Interviewer: The target is ribosomal RNA large subunit methyltransferase H, from Pseudomonadota: MKINLIAIGNKMPDWVDVASHDFIKRLPAEISINNVSLPLIKRGKNPDIVRIVRDESRKLLAAVPKDSSLVVLDVQGQPVTTMKLSSMLETWLQHGQDVSIIIGGPDGVSDELLSQASKKISLSALTFPHPLVRVILLEQIYRSWSILNNHPYHRA

The starting minibinder is: GYPMVPYWNLSLEDMREILEDFEEAEREAKPSRRKQWKKLVRIFRGFVELAEKGELTPEAFMRVMQ

Structure prediction before any mutation:
């Protein structure tokens, strides 16, 4: 199955790329990660935030493959624990379901994009600096797979 | 600066476990990658320490990122 990580923001510190690559390499061949980074639209003086968010969201949606389940990271989404994420991953693997996880820009995503999401999930009231989000997400996917790999049903 | 975005509902215990994974990745990294991993570990350890004290705010995040 394929997981597309589709994010606004294409200029990240080098430690983001290094850590992201290393966690992707730890995943089994049955989980393929596709990183997609889209340009952040500059917020100039007196920016039209509604138009910027709409334009960024249209680019995010355009990058979502047709048969991929859409998951949006959103502060008002359903809180998920690592165990819940592991359960979601198990379901996706069992059905061979491709998934796209959207990470919006600093002002979030449009209501149009949210309305098309299969799931809206939230980490918590805590916020993280945007560069860490991709790395944390990849670590959590790896941890979720590790939990499944150690499940009693898979031990001989 | 970096924009702040809410993600997973991570407990302090979850953050400690993530830190352990990052520390292991640093130890296993090739020499050419170890500096970048060291920076990530330093940053995330700073977040864990602030969270343990109940002092983790957006401003504190930005200070640790530097």

All structures and changes in binding here come from computation, not measurement.

What does F22R do in the binder's first helix?

Designer: It is far inferior by the score to the start, which remains our reference. Binder Phe22 rests against target Phe23, Val135 and Glu139, whereas the arginine design has no reliably predicted placement. This largely nonpolar patch probably accommodates a charge poorly, even with Glu139 nearby.

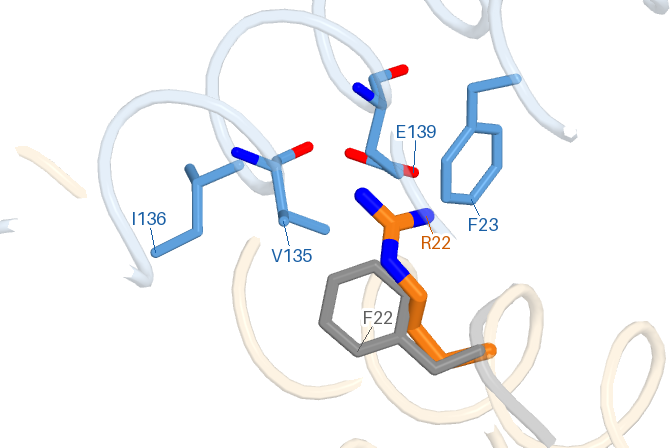
F22R, overlaid on the earlier design's pose, with the old side chain gray, the new one orange, and target Phe23, Val135, Ile136 and Glu139 blue. Here and below, any dashes link polar atoms that lie close in one sampled model; the description keeps to bonds found in a majority of the models.

Interviewer: What about L40F, in the second helix?

Designer: It scores about level with the reference, so leucine stays. Binder Leu40 touches target Trp15, and phenylalanine also reaches Ala19, Leu132 and Val135. Losses elsewhere, including the salt bridge from binder Glu17 to target Arg143, may offset that extra packing.

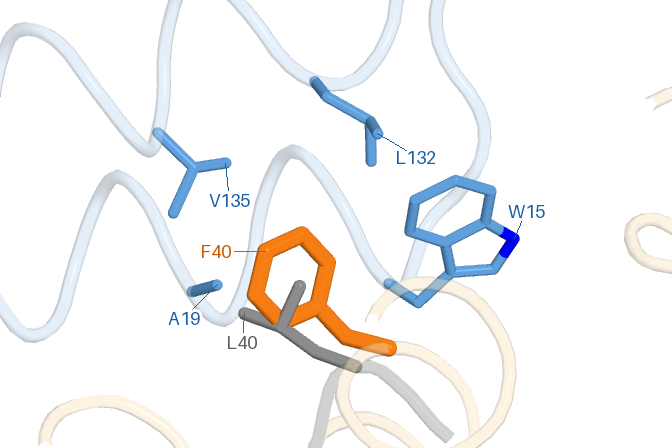
L40F with target Trp15, Ala19, Leu132 and Val135.

Interviewer: And a smaller side chain there, L40V?

Designer: Again the score hardly moves, and the mutation is not kept. Valine retains the contact with target Trp15, suggesting that this position accepts nonpolar side chains of several sizes.

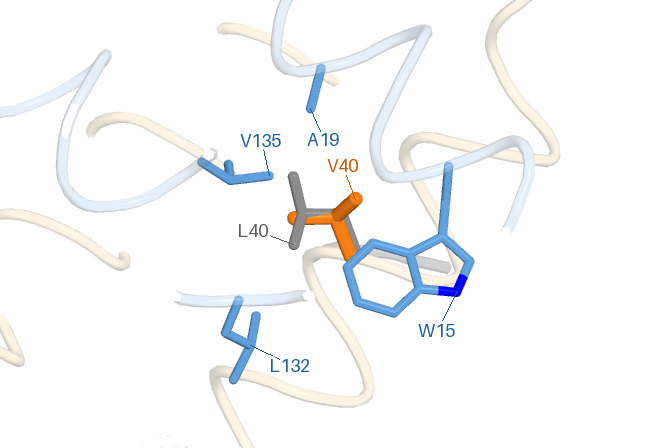
L40V with target Trp15, Ala19, Leu132 and Val135.

Interviewer: How does P6Q fare in the binder's strand?

Designer: It is comparable by the score, so proline remains. Binder Pro6 only grazes target Leu73 and Leu123, while glutamine lies against Ala125. Neither arrangement seems to offer an advantage.

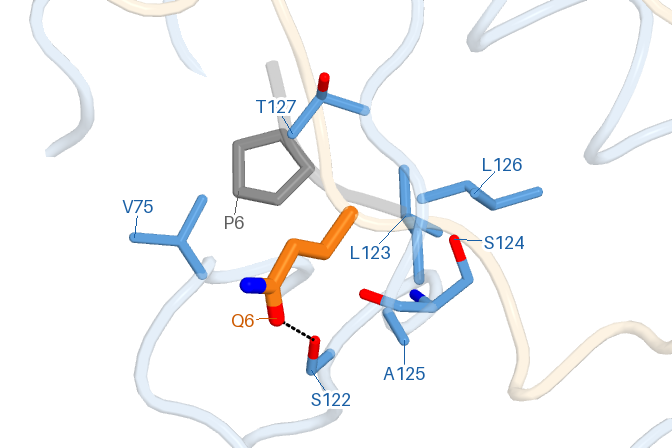
P6Q with target Val75 and Ser122 through Thr127.

Interviewer: What happens with I43V, in the second helix?

Designer: The design roughly ties with the reference and is set aside. Binder Ile43 touches target Trp15, but the shorter valine makes no lasting contact. Either that contact matters little, or a new hydrogen bond from binder Trp8's backbone to target Ser124 compensates.

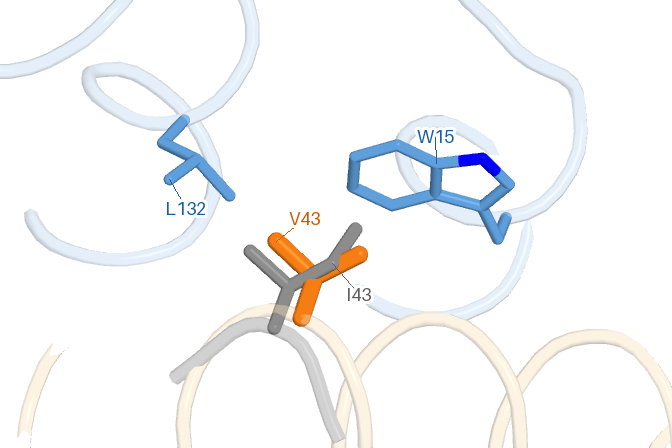
I43V with target Trp15 and Leu132.

Interviewer: And R33H, in the same helix?

Designer: That design is superior by the score and becomes the reference. Binder Arg33 touches target Val18, hydrogen-bonds to His21 and forms a salt bridge with Asp22. Histidine keeps the Val18 contact and sits against Asp22, making a hydrogen bond to it. A compact polar ring may suit this spot better than a long, flexible charged chain.

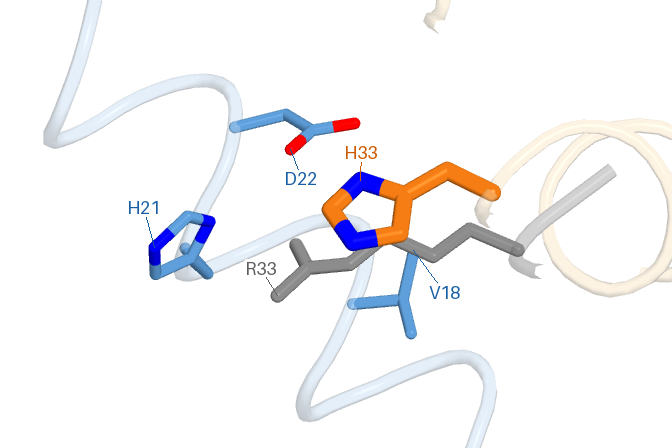
R33H with target Val18, His21 and Asp22.

Interviewer: What comes of pairing F44L in the second helix with F61Y in the third?

Designer: The score is essentially unchanged, and neither carries forward. In the reference, binder Phe44 contacts target Phe128, while leucine has no consistent partner. Binder Phe61 touches target Phe128 and Pro129, and tyrosine keeps only Pro129. Gains elsewhere, such as a hydrogen bond from binder Tyr7 to the backbone of target Gly105, may balance the losses.

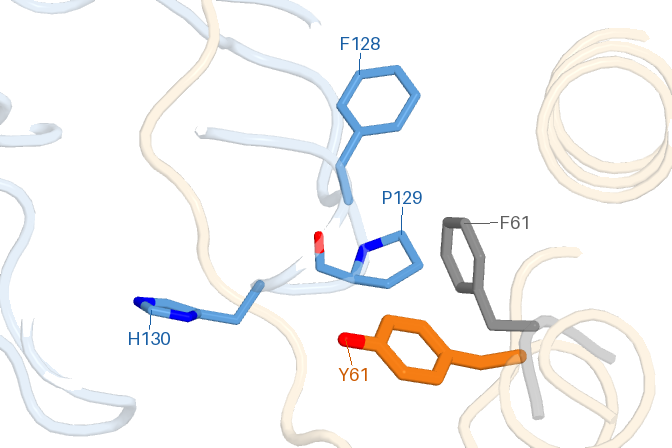
F61Y with target Phe128, Pro129 and His130.

Interviewer: How about Q36W, in the second helix?

Designer: By the score it is far inferior, so glutamine stays. Binder Gln36 fits against target Asp14, Trp15 and Val18, and with tryptophan the prediction settles on no dependable complex. The large ring may be too bulky there.

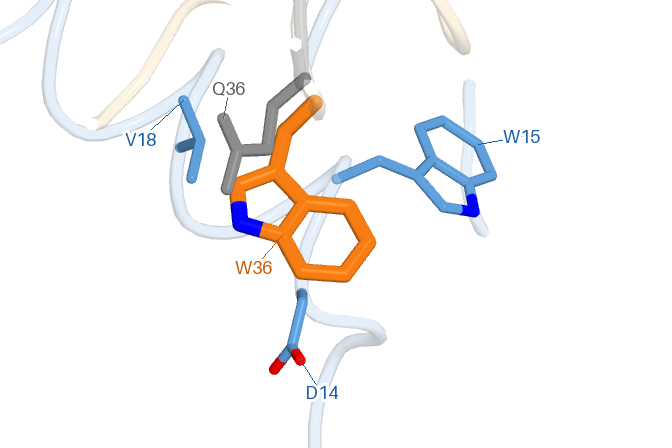
Q36W with target Asp14, Trp15 and Val18.

Interviewer: What does the charge reversal E24R do in the first helix?

Designer: It leaves the score much the same and is not retained. Binder Glu24 leans on target Tyr153. Arginine hydrogen-bonds to that residue's backbone but also approaches the positive target Arg143, so attraction and repulsion may cancel.

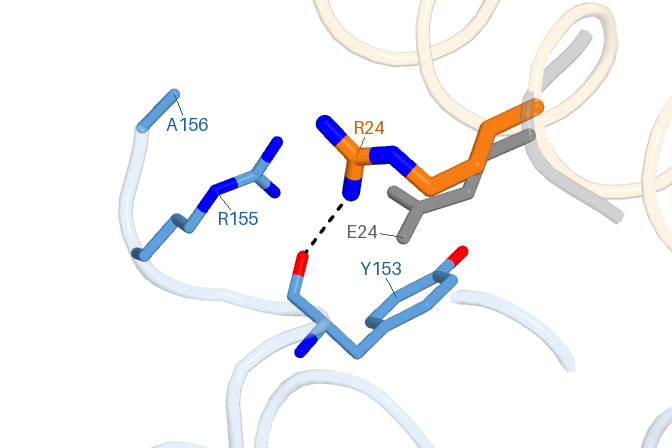
E24R with target Tyr153, Arg155 and Ala156.

Interviewer: And E24F together with its neighbour A25P?

Designer: The pair is far inferior by the score and is dropped. In the reference, binder Glu24 touches target Tyr153, and binder Ala25 just brushes target Phe23 and Arg26. The new design cannot be placed with confidence. I suspect proline, which lacks the backbone hydrogen-bond donor a helix needs, but neither mutation is tested alone.

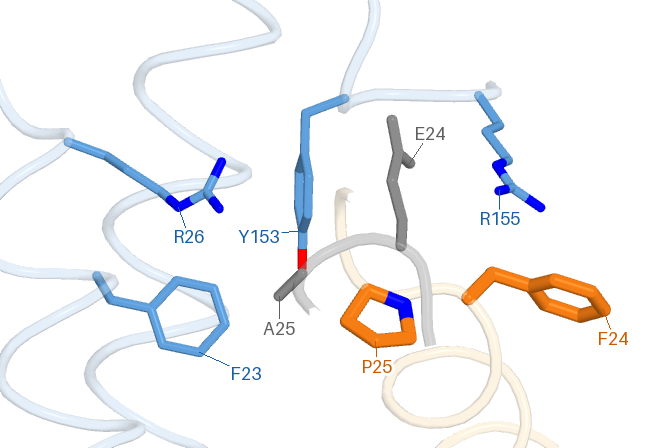
E24F and A25P with target Phe23, Arg26, Tyr153 and Arg155.

Interviewer: What about F61Q, in the third helix?

Designer: It is superior by the score, giving a new reference. Binder Phe61 lies against target Phe128 and Pro129. Glutamine keeps the Pro129 contact and adds a hydrogen bond to the backbone of Thr127. That bond may be the benefit, since neither phenylalanine nor the earlier tyrosine makes it.

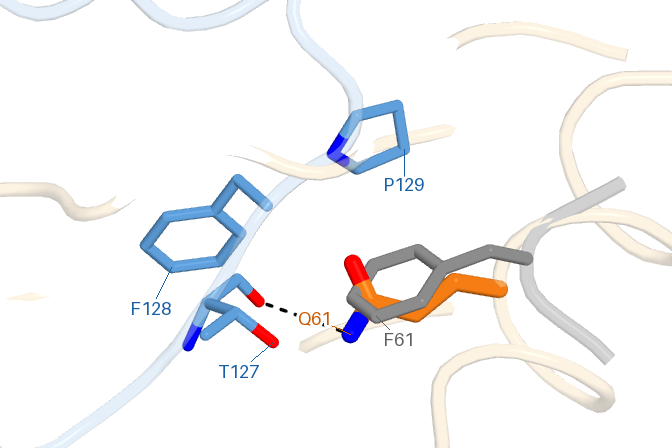
F61Q with target Thr127, Phe128 and Pro129.

Interviewer: How does A25M do in the first helix?

Designer: This design comes out superior by the score and takes over as the reference. Binder Ala25 scarcely reaches target Arg26, whereas methionine extends across Asp22, Phe23 and Arg26. It probably fills unused space while remaining comfortable in a helix.

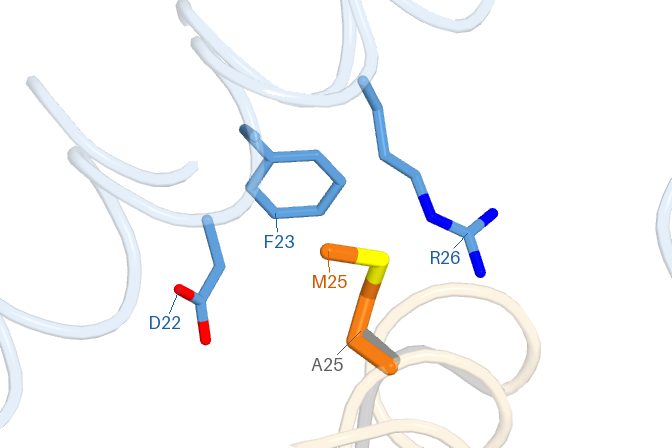
A25M with target Asp22, Phe23 and Arg26.

Interviewer: What about D14E in the first helix with K39F in the second?

Designer: Together they are superior by the score, and both enter the reference. Binder Asp14 has no stable target contact, but the longer glutamate hydrogen-bonds to the backbone and side chain of target Thr82. Binder Phe39 touches target Trp15 as lysine does, now offering an aromatic face. Contacts also shift elsewhere, with binder Tyr2 reaching target Pro129 and binder Ile43 leaving target Trp15. Neither mutation can be credited alone.

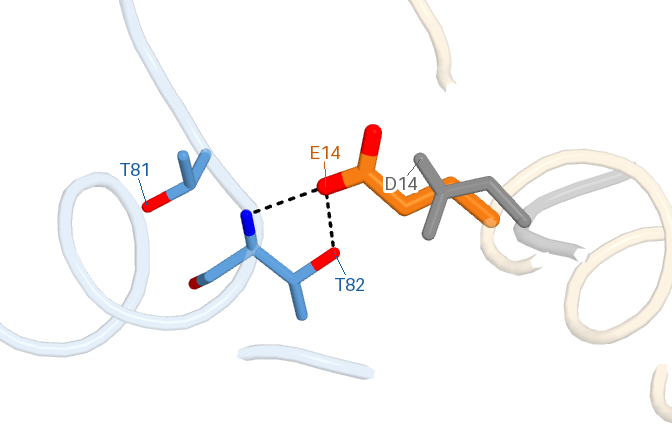
D14E with target Thr81 and Thr82.

Interviewer: And W8R, in the loop after the strand, with D21T in the first helix?

Designer: They score on a par with the reference, which stands. Binder Trp8 nestles among target Leu73, Val80, Leu85, Ile121, Leu137 and Gln140. Arginine keeps Leu85 and hydrogen-bonds to Gln140 and the Val80 backbone. Binder Asp21 forms a salt bridge with target Arg143 but sits near the negative Glu139, while threonine hydrogen-bonds to both. Relief of that repulsion might offset lost packing, though the pair hides their separate effects.

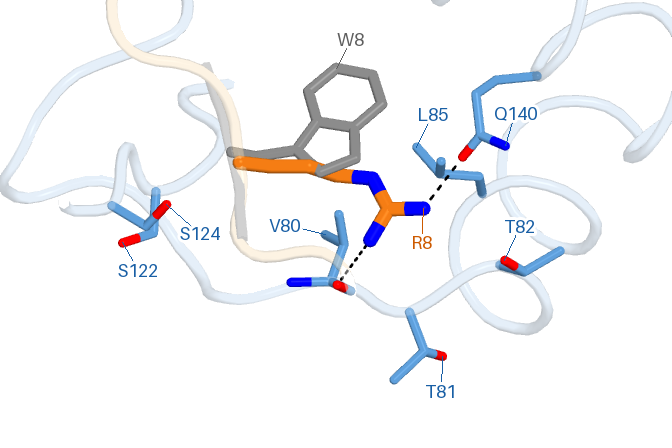
W8R with target Val80, Thr81, Thr82, Leu85, Ser122, Ser124 and Gln140.

Interviewer: What does Y7H do in that loop?

Designer: It is inferior by the score, so tyrosine stays. Binder Tyr7 makes backbone hydrogen bonds with target Ser124 and Leu126 and contacts Phe128, Val133 and Ile136. Histidine bonds to the Leu126 backbone and lies along Leu126, Thr127 and Phe128. Losing the backbone pairing and the reach to Val133 and Ile136 plausibly explains the decline.

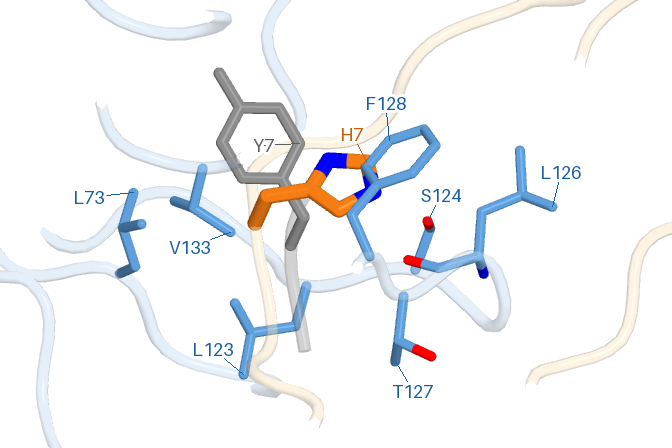
Y7H with target Leu73, Leu123, Ser124, Leu126, Thr127, Phe128 and Val133.

Interviewer: And W37N, in the second helix?

Designer: That design is far inferior by the score, and the reference holds. Binder Trp37 covers target Ala19, Asp22 and Phe23 and hydrogen-bonds to Asp22. Asparagine preserves only the hydrogen bond, which suggests that the broad ring surface is what matters.

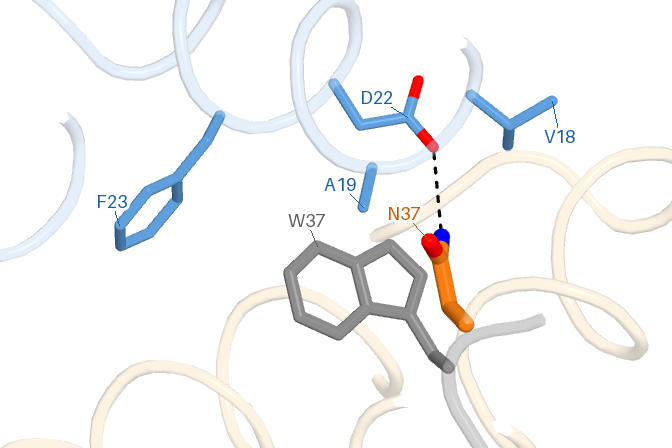
W37N with target Val18, Ala19, Asp22 and Phe23.

Interviewer: Which design is best overall?

Designer: The one carrying D14E, A25M, R33H, K39F and F61Q. It is far superior to the start by the score, and its interface is predicted with confidence.

Its sequence is: GYPMVPYWNLSLEEMREILEDFEEMEREAKPSHRKQWKFLVRIFRGFVELAEKGELTPEAQMRVMQ

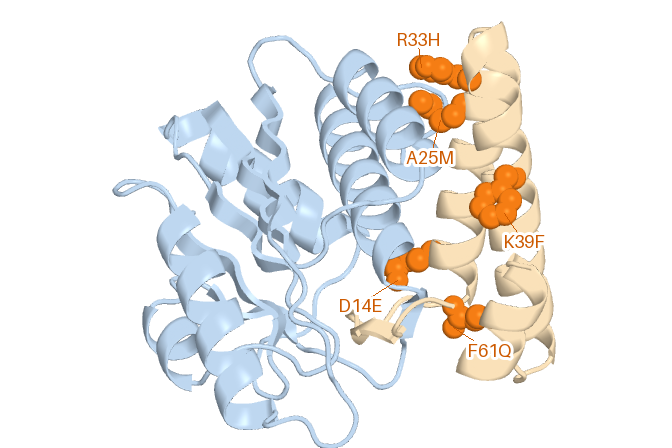
The final complex, with the target pale blue, the binder pale orange and side chains that differ from the start as orange spheres.

Interviewer: What does this target want from a binder?

Designer: The predictions favor large nonpolar side chains around target Phe23: aromatic rings at binder positions 22 and 37, and methionine at 25. They also favor binder Tyr7, which pairs with the target's backbone while reaching its Val133 and Ile136.

Among polar groups, they favor binder His33 against target Asp22 and binder Gln61 at the backbone of target Thr127. Binder Glu14 and Phe39, facing target Thr82 and Trp15 respectively, are supported only as a pair. Binder positions 6, 24, 40 and 43 tolerate the single mutations tried, and even the well-packed Trp8 can give way to arginine alongside D21T.

In the binder, the predictions argue against arginine at 22, tryptophan at 36, smaller polar replacements at 7 or 37, and phenylalanine at 24 combined with proline at 25.